# A nanobody against an allene oxide cyclase barrel-like protein

A surface that mixes nonpolar side chains with charges and exposed backbone poses a chemical problem: a binder must cover the greasy parts without leaving polar groups buried and unpaired. Such a site, built from loops and strands, was presented by an allene oxide cyclase barrel-like domain-containing protein from Actinomycetes.

Target sequence, possibly a single domain of the protein: MNTATAITLEDIKEICHTTIVFGGKPESGEGAQFGVNLGSSVEFEDELYDADGTQIGTATGTSVIFARPDGTIMQIVSARDDYADGSVTWSGTYTMFPVTEPKSVPAHGISGRYHGLAGTRTFQLLDRPDPETSLIKSSLVLNG

Starting nanobody (VHH): EVQLVESGGGLVQAGGSLRLSCVASGIISSFNAIAWYRQPPGNERDWVATIFNGNTTYADSVKGRFTVSRDNAKNTLYLQMNSLEPEDTATYYCWDEWRFIWGQGTLVTVSS

Predicted complex (target, then binder):
Amino acid sequence: MNTATAITLEDIKEICHTTIVFGGKPESGEGAQFGVNLGSSVEFEDELYDADGTQIGTATGTSVIFARPDGTIMQIVSARDDYADGSVTWSGTYTMFPVTEPKSVPAHGISGRYHGLAGTRTFQLLDRPDPETSLIKSSLVLNG
Amino acid sequence: EVQLVESGGGLVQAGGSLRLSCVASGIISSFNAIAWYRQPPGNERDWVATIFNGNTTYADSVKGRFTVSRDNAKNTLYLQMNSLEPEDTATYYCWDEWRFIWGQGTLVTVSS
Repeated sequence: MNTATAITLEDIKEICHTTIVFGGKPESGEGAQFGVNLGSSVEFEDELYDADGTQIGTATGTSVIFARPDGTIMQIVSARDDYADGSVTWSGTYTMFPVTEPKSVPAHGISGRYHGLAGTRTFQLLDRPDPETSLIKSSLVLNG
Repeated sequence: EVQLVESGGGLVQAGGSLRLSCVASGIISSFNAIAWYRQPPGNERDWVATIFNGNTTYADSVKGRFTVSRDNAKNTLYLQMNSLEPEDTATYYCWDEWRFIWGQGTLVTVSS
């Protein structure tokens, strides 16, 4: 059996919980409130569920918001998925806006059945029910 | 309760200009990341532009023709549309990236 050629996890329901670690500042003006800005660093701890609603793992990581000289707003992410059968890291940069556009970064298996595999982690913001919680649809595709 | 209200749409000839407005009710400081979208007849909503922290980004189809600006004193976001083409015909929506809230839309029709 050649199982090392591909592993695909599709339609992952990811519930993302964020904490601002650095650079969160209120906007200026009347009724200023706490939010993220250029240079903000956030940590996240996400629950990962399959299509049936069963938790299959967690994702933990950090991200930073920055701007290119041409004004394009970017995020850089560094993260790890932990599943019952192994772990995967994923990291990279992507354009932040529009926030609802699917984003993709390189992924690498570091243990278990994912060990030595490489590919892509994709995620798409679907909703933000409160300032610290995001609902995300994601997928993981790894190849030998 | 926060609401976004668009205005300024109408009929314009190709090559013309319009300025749309998006006024937010409620907390002014929540205007951190606001976008314009448009929905052409019979199509899905397409992203047009976003202003975030004073920086603006635009879809390729509108770069150089459309400009987003903000008037914080009036809690208003503007979309200045120049060199309009018939393909710009759409209902234009204001979108709060932070709260995931849409406005009601304002129709822009560009005739040839």

All structures and binding outcomes here were computed, not measured. Residues are numbered sequentially along each chain, without an antibody numbering scheme. In each round a script made replacements in the working design, the best nanobody so far, and the variant was compared with it.

## Round 1: F52R+N53G+R99G

Combining F52R+N53G in CDR2 with R99G in CDR3 sharply decreased predicted affinity. The binder's F52 had rested against target N37, L38, I73 and F97, whereas its N53 and R99 had only grazed the surface. The variant could not be placed reliably and was dropped. A charge in a largely nonpolar patch was a plausible cause, although the two new glycines could also have loosened the loops.

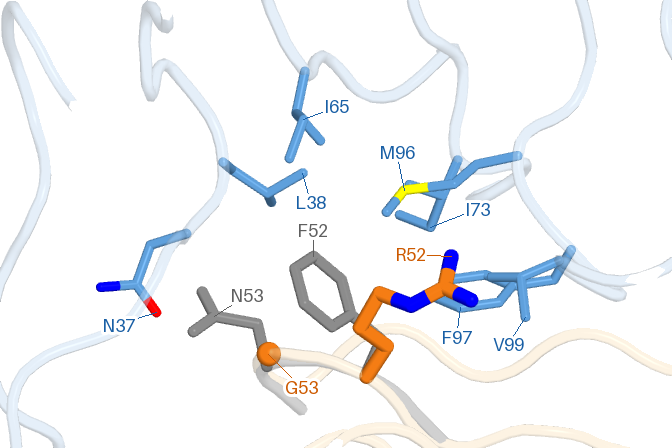
F52R+N53G laid onto the earlier pose near target N37, L38, I73 and F97, with old side chains gray, new ones orange and target residues blue. Each close-up shows one of several predicted models, with close polar atoms joined by dashes; the text follows the consensus of the predictions, so the two can differ.

## Round 2: F31N

F31N, in CDR1, left predicted affinity about the same. The phenylalanine had brushed target E27, while the asparagine hydrogen-bonded to target N37 and paired its backbone with that of target V36. Elsewhere, the binder's E97 traded a hydrogen bond with target R128 for one with V99, and its F52 lost target N37. Gains and losses may have cancelled, and the starting design stayed.

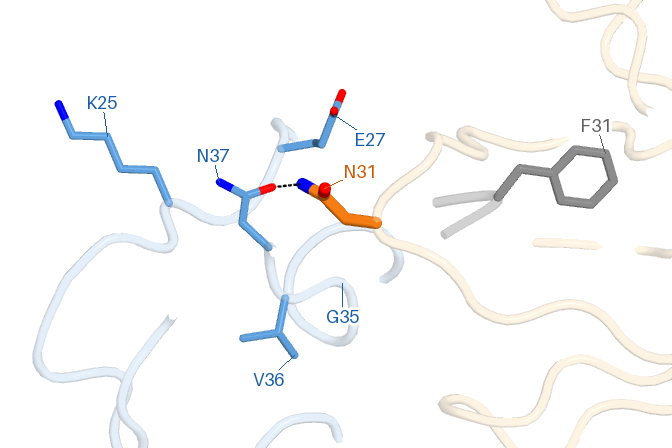
F31N near target E27, V36 and N37, with the old binder laid onto the new pose.

## Round 3: F100E

With F100E in CDR3, the nanobody was predicted to bind far more weakly. The ring had lain across target T100, L125, L126, D127 and R128, and the variant had no dependable binding geometry. Glutamate probably offered too little nonpolar surface for the leucines, and its charge may have been repelled by target D127. F100 was retained.

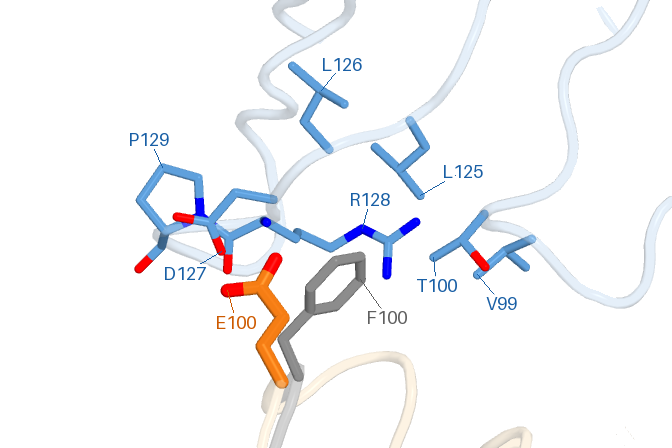
F100E laid onto the earlier pose, beside target T100 and L125 through R128.

## Round 4: N55F

The CDR2 replacement N55F was neither favored nor disfavored by the calculation. Asparagine had met only target I73, and phenylalanine extended over L38, A67 and G71 as well. This nonpolar patch evidently had room for a ring, but the contacts did not explain why covering it brought no benefit. The replacement was not kept.

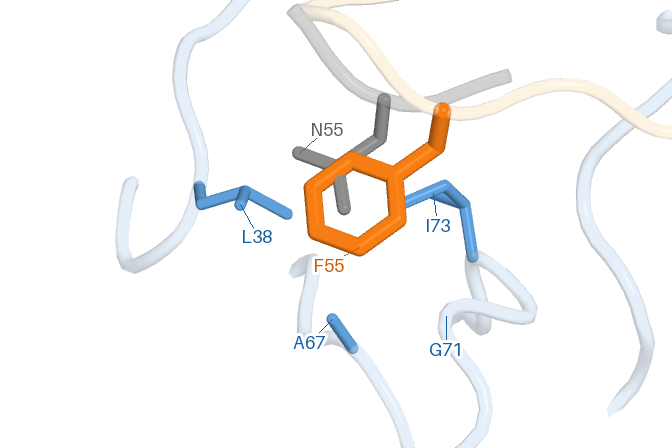
N55F beside target L38, A67, G71 and I73.

## Round 5: A33M

A33M, in CDR1, underperformed in silico by a wide margin. The alanine methyl had sat against target F97, and with methionine no trustworthy pose emerged. Both side chains are nonpolar, so size was the likelier problem: the longer one may have kept that ring from settling among the surrounding binder residues. Alanine stayed.

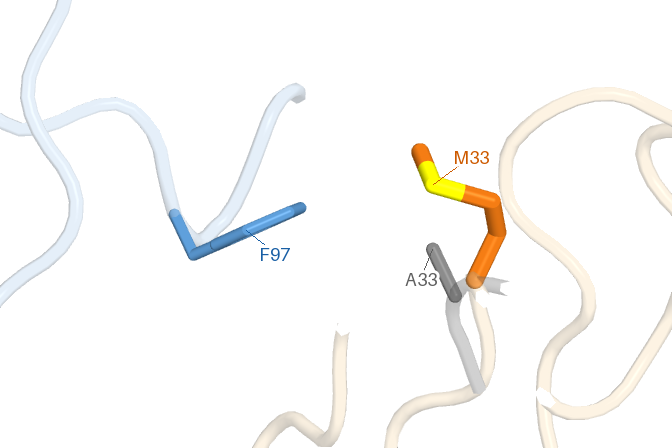
A33M laid onto the earlier pose, next to target F97.

## Round 6: S29N

Predicted affinity was essentially unchanged by S29N in CDR1. Serine had skimmed target E27, E30 and Q33, and asparagine found no lasting partner, although the binder's T57 gained contact with target T72. Position 29 seemed to lie at the rim, where water could satisfy either side chain. The working design stood.

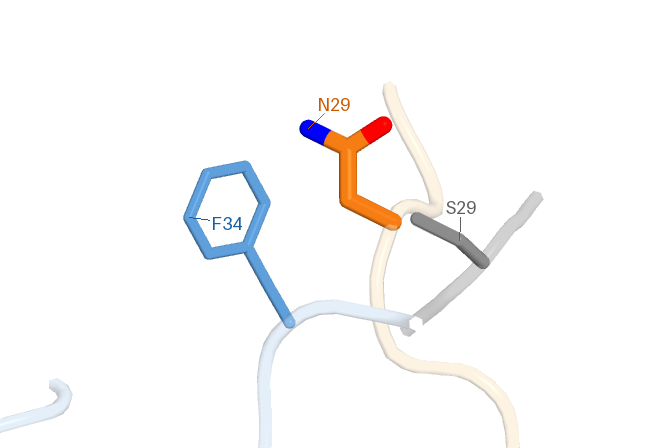
S29N near target F34, with the old binder laid onto the new pose.

## Round 7: T57Q

T57Q, in CDR2, increased predicted affinity. Threonine had made only faint contact with target G71, T72, I73 and F97. Glutamine lay against T72 and hydrogen-bonded to the backbone of I73, while the binder's W98 gained contact with target R128. The longer side chain apparently reached a strand that the short, branched one could hardly engage. T57Q entered the working design.

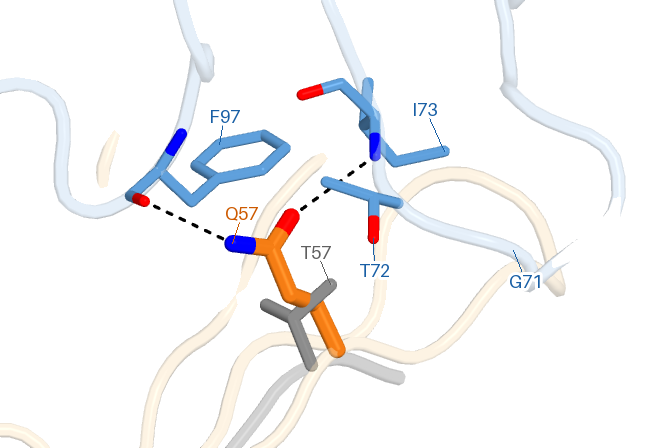
T57Q beside target G71, T72, I73 and F97.

## Round 8: W95F

The variant carrying W95F, at the base of CDR3, was predicted to bind more tightly. Tryptophan had scarcely met target T100, yet the smaller phenylalanine settled against it. The binder's F31 gained target G35, and its W98 exchanged target R128 for F97. Its F52 lost target I65, and its E97 lost a hydrogen bond to target R128. Removing bulk may have let the surfaces seat better, and W95F was carried forward.

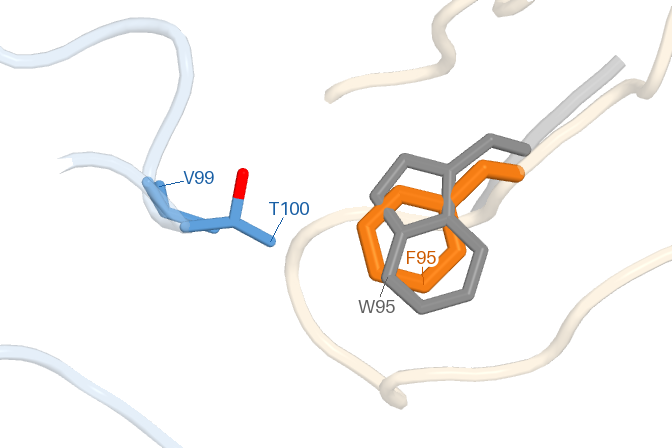
W95F beside target V99 and T100.

## Round 9: F31N

Tried on the updated working design, F31N made no appreciable difference to predicted binding. Phenylalanine had touched target G35. Asparagine kept that contact, added P26, and again formed hydrogen bonds with target N37 and, backbone to backbone, V36. New hydrogen bonds can merely replace those made with water, which may explain the tie. The variant was set aside.

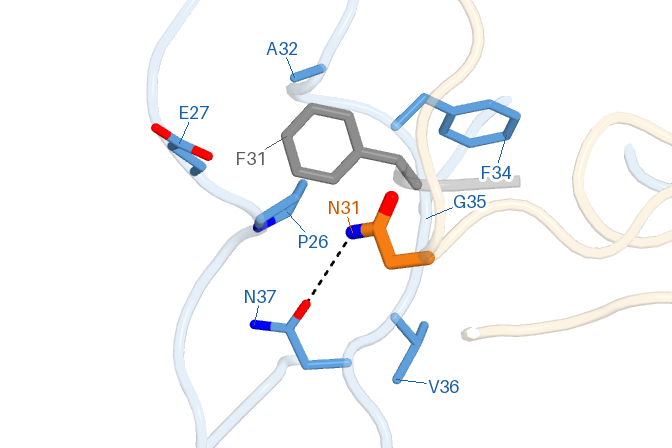
F31N beside target P26, G35, V36 and N37.

## Round 10: N55Y

N55Y, in CDR2, performed on a par with the working design in silico. Like phenylalanine before it, tyrosine spread from target I73 onto L38, A67 and G71. The binder's W98 gained target G35 and I65 but lost F97, and its F31 lost target G35. A broader footprint at position 55 again seemed insufficient by itself, and asparagine remained.

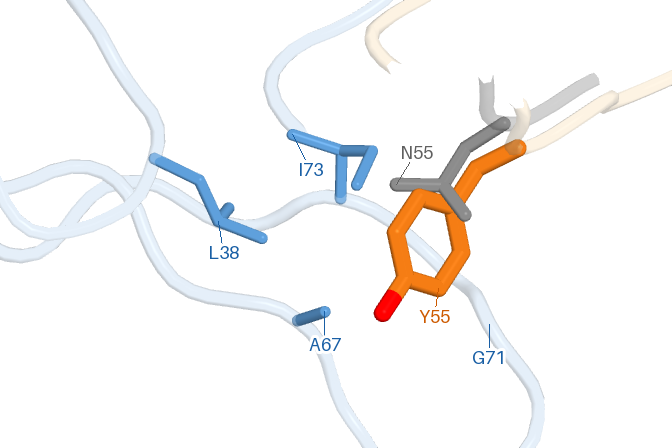
N55Y beside target L38, A67, G71 and I73.

## Round 11: N32D

Predicted affinity held steady with N32D in CDR1. The asparagine had hydrogen-bonded to the backbone of target V36 in the starting design, but by now had no persistent partner. Aspartate only grazed target F34, so its charge presumably stayed in water. The replacement was not adopted.

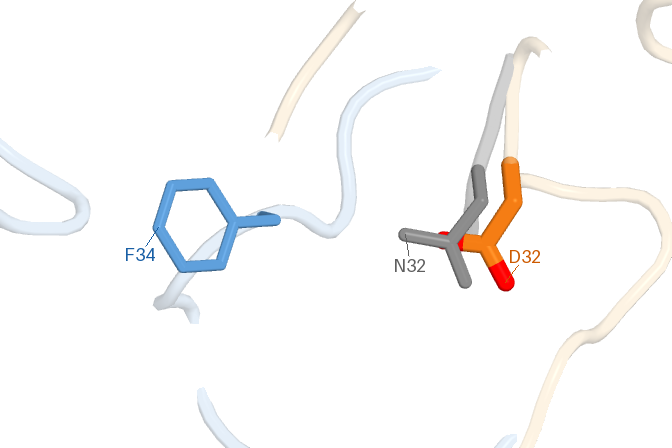
N32D near target F34.

## Round 12: Q57M

The calculation showed no preference between Q57M, in CDR2, and the working design. Methionine preserved glutamine's contacts with target T72 and I73 and added F97. Since it lacks an amide yet did as well, the gain over threonine may have owed more to reach than to hydrogen bonding. Glutamine was kept.

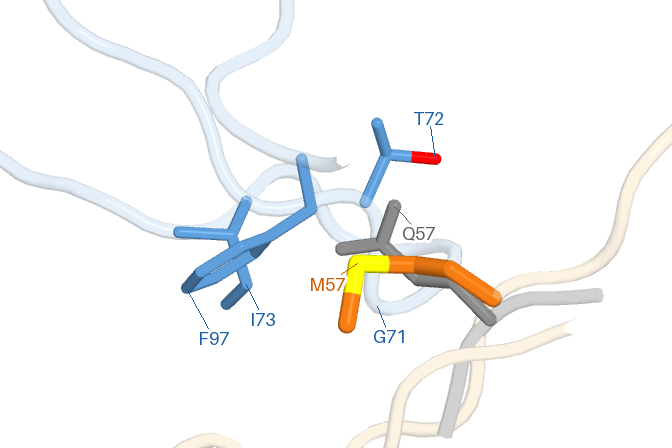
Q57M beside target T72, I73 and F97.

## Round 13: F100L

F100L, in CDR3, was predicted to bind more weakly. Leucine held on to target L125 and D127 but gave up T100 and L126. The pose shifted, and the binder's framework residue Y37 lost its hydrogen bond to target T100. Nonpolar character alone appeared inadequate here, perhaps because a broad, flat ring was needed to span the patch. Phenylalanine stayed.

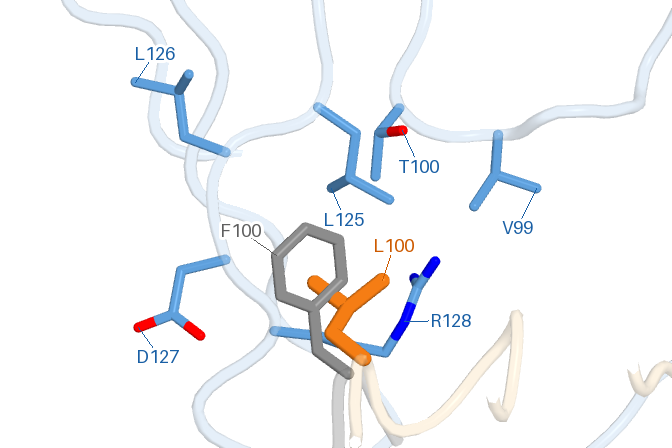
F100L beside target T100, L125, L126 and D127.

## Round 14: S29D+F52V+F100W

S29D+F52V+F100W, with one replacement in each CDR, decreased predicted affinity. The binder's D29, like the serine before it, had little contact. Its W100 added target V99 and R128 and a hydrogen bond to the L126 backbone, but its V52 no longer reached target L38 or I73. The pose moved, and the binder's N55 and Q57 lost their contacts along the I73 strand. That retreat of CDR2 may have outweighed any gain from tryptophan, though no replacement was isolated. None was kept.

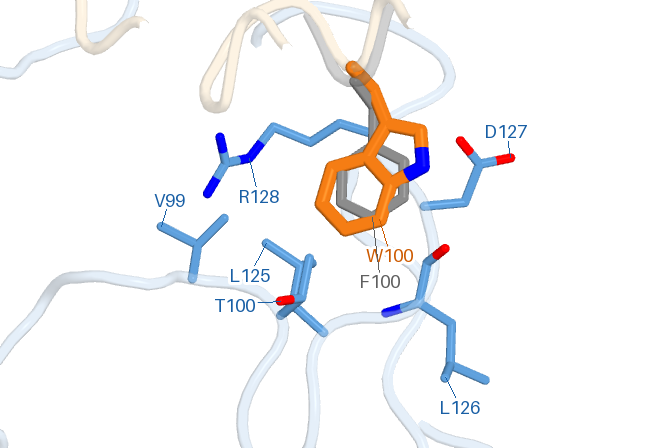
F100W beside target V99, T100 and L125 through R128.

## Round 15: F31N+N55Y+F100Y

F31N+N55Y+F100Y, also spread over the three CDRs, outperformed the working design in silico. The binder's N31 exchanged contact with target G35 for a hydrogen bond to N37, and its Y55 covered target L38, A67, G71 and I73. Its Y100 kept the phenylalanine's contacts and hydrogen-bonded to the backbone of target L125 and L126, presumably through its hydroxyl.

F31N and N55Y had each been neutral on this same design, which pointed toward F100Y. It was never tried alone, however, and the replacements may have cooperated. All three were carried forward.

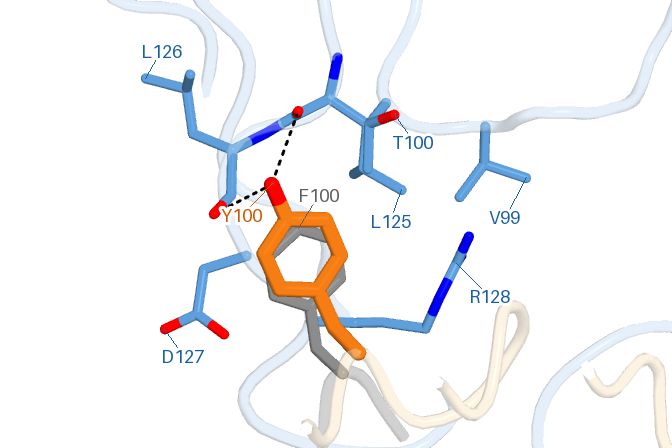
F100Y beside target T100, L125, L126 and D127.

## Round 16: N53G

With N53G in CDR2, the nanobody was predicted to bind about as tightly as before. A glancing contact with target L38 disappeared, suggesting that the side chain had contributed little. This made N53G a less likely cause of the decline in round 1, although the background differed. The working design was unchanged.

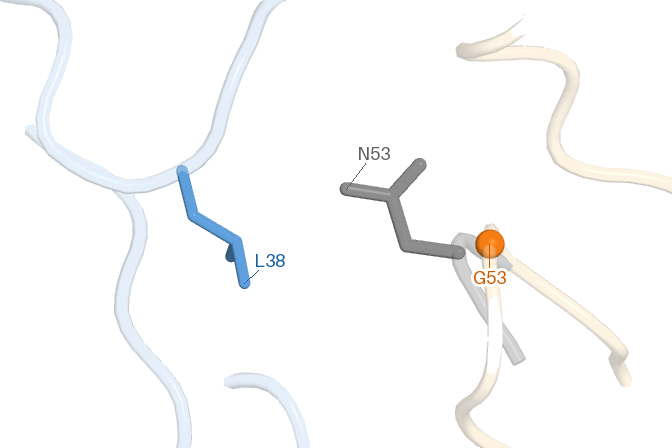
N53G near target L38.

## Round 17: N32D

A second attempt at N32D in CDR1 neither increased nor decreased predicted affinity. Asparagine still lacked a stable partner, and aspartate this time brushed target S28. The shifting, faint contacts suggested an exposed position indifferent to the added charge. Asparagine remained.

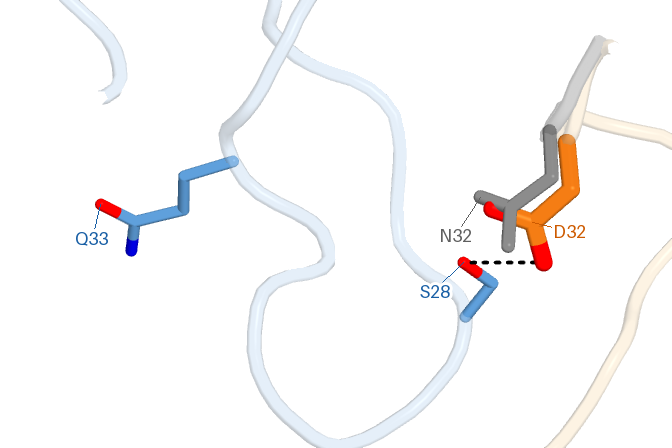
N32D near target S28 and Q33.

## Round 18: T50V+Y55K+W98N

T50V+Y55K in CDR2, together with W98N in CDR3, was disfavored by the calculation. Valine kept threonine's contact with target F97, and lysine kept tyrosine's contacts except target G71. The binder's N98 hydrogen-bonded to the backbone of target F34 but surrendered the tryptophan's contacts with G35, I65, M96 and F97. Its Y100 also lost the hydrogen bond to target L126. Removing the large indole was the likeliest cause, though the three effects could not be separated. The variant was dropped.

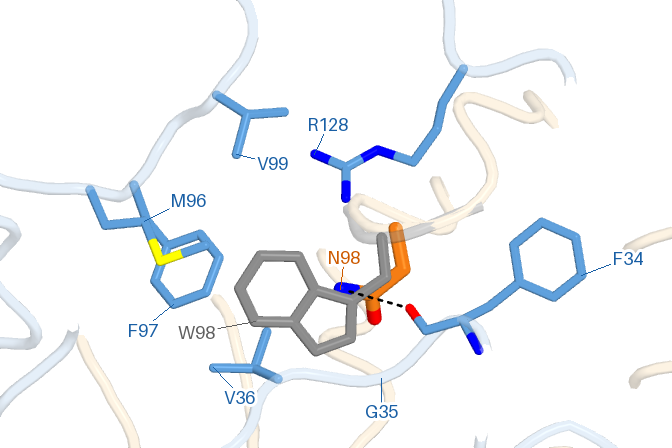
W98N beside target F34, G35, M96, F97 and R128.

## The final design

The best design came from round 15 and carried F31N+N55Y+T57Q+W95F+F100Y. It was predicted to bind far more tightly than the starting nanobody, with a confidently modelled interface.

Final sequence: EVQLVESGGGLVQAGGSLRLSCVASGIISSNNAIAWYRQPPGNERDWVATIFNGYTQYADSVKGRFTVSRDNAKNTLYLQMNSLEPEDTATYYCFDEWRYIWGQGTLVTVSS

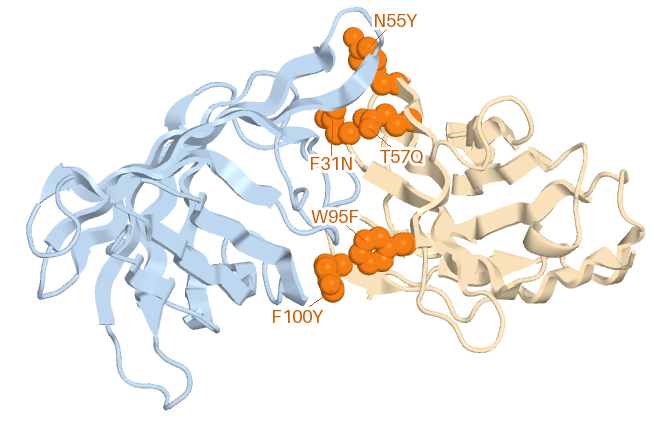
The final complex, with the target pale blue, the binder pale orange and the side chains that differ from the start shown as orange spheres.

## What this target wants from a binder

The predictions favored a close nonpolar fit around target F97, which was met by the binder's A33, T50, F52, E97 and W98. Alanine was strongly preferred to methionine at position 33. Large rings at binder positions 52 and 98 also reached target I65, and variants lacking either fared worse, though always with other replacements present.

At binder position 100, the calculations favored an aromatic ring across target T100 and L125 through D127, with tyrosine adding hydrogen bonds to the backbone. Phenylalanine was preferred to tryptophan at position 95, beside target T100, which also hydrogen-bonded to the binder's Y37. Position 57 did best with a long side chain, glutamine or methionine, that reached target T72 and I73.

Asparagine at binder position 31 and tyrosine at 55 belonged to the best combination but were neutral alone, and positions 29, 32 and 53 tolerated the single replacements tried. The predictions argued against bulk at 33, against glutamate or leucine at 100 and, less certainly, against giving up the rings at 52 and 98.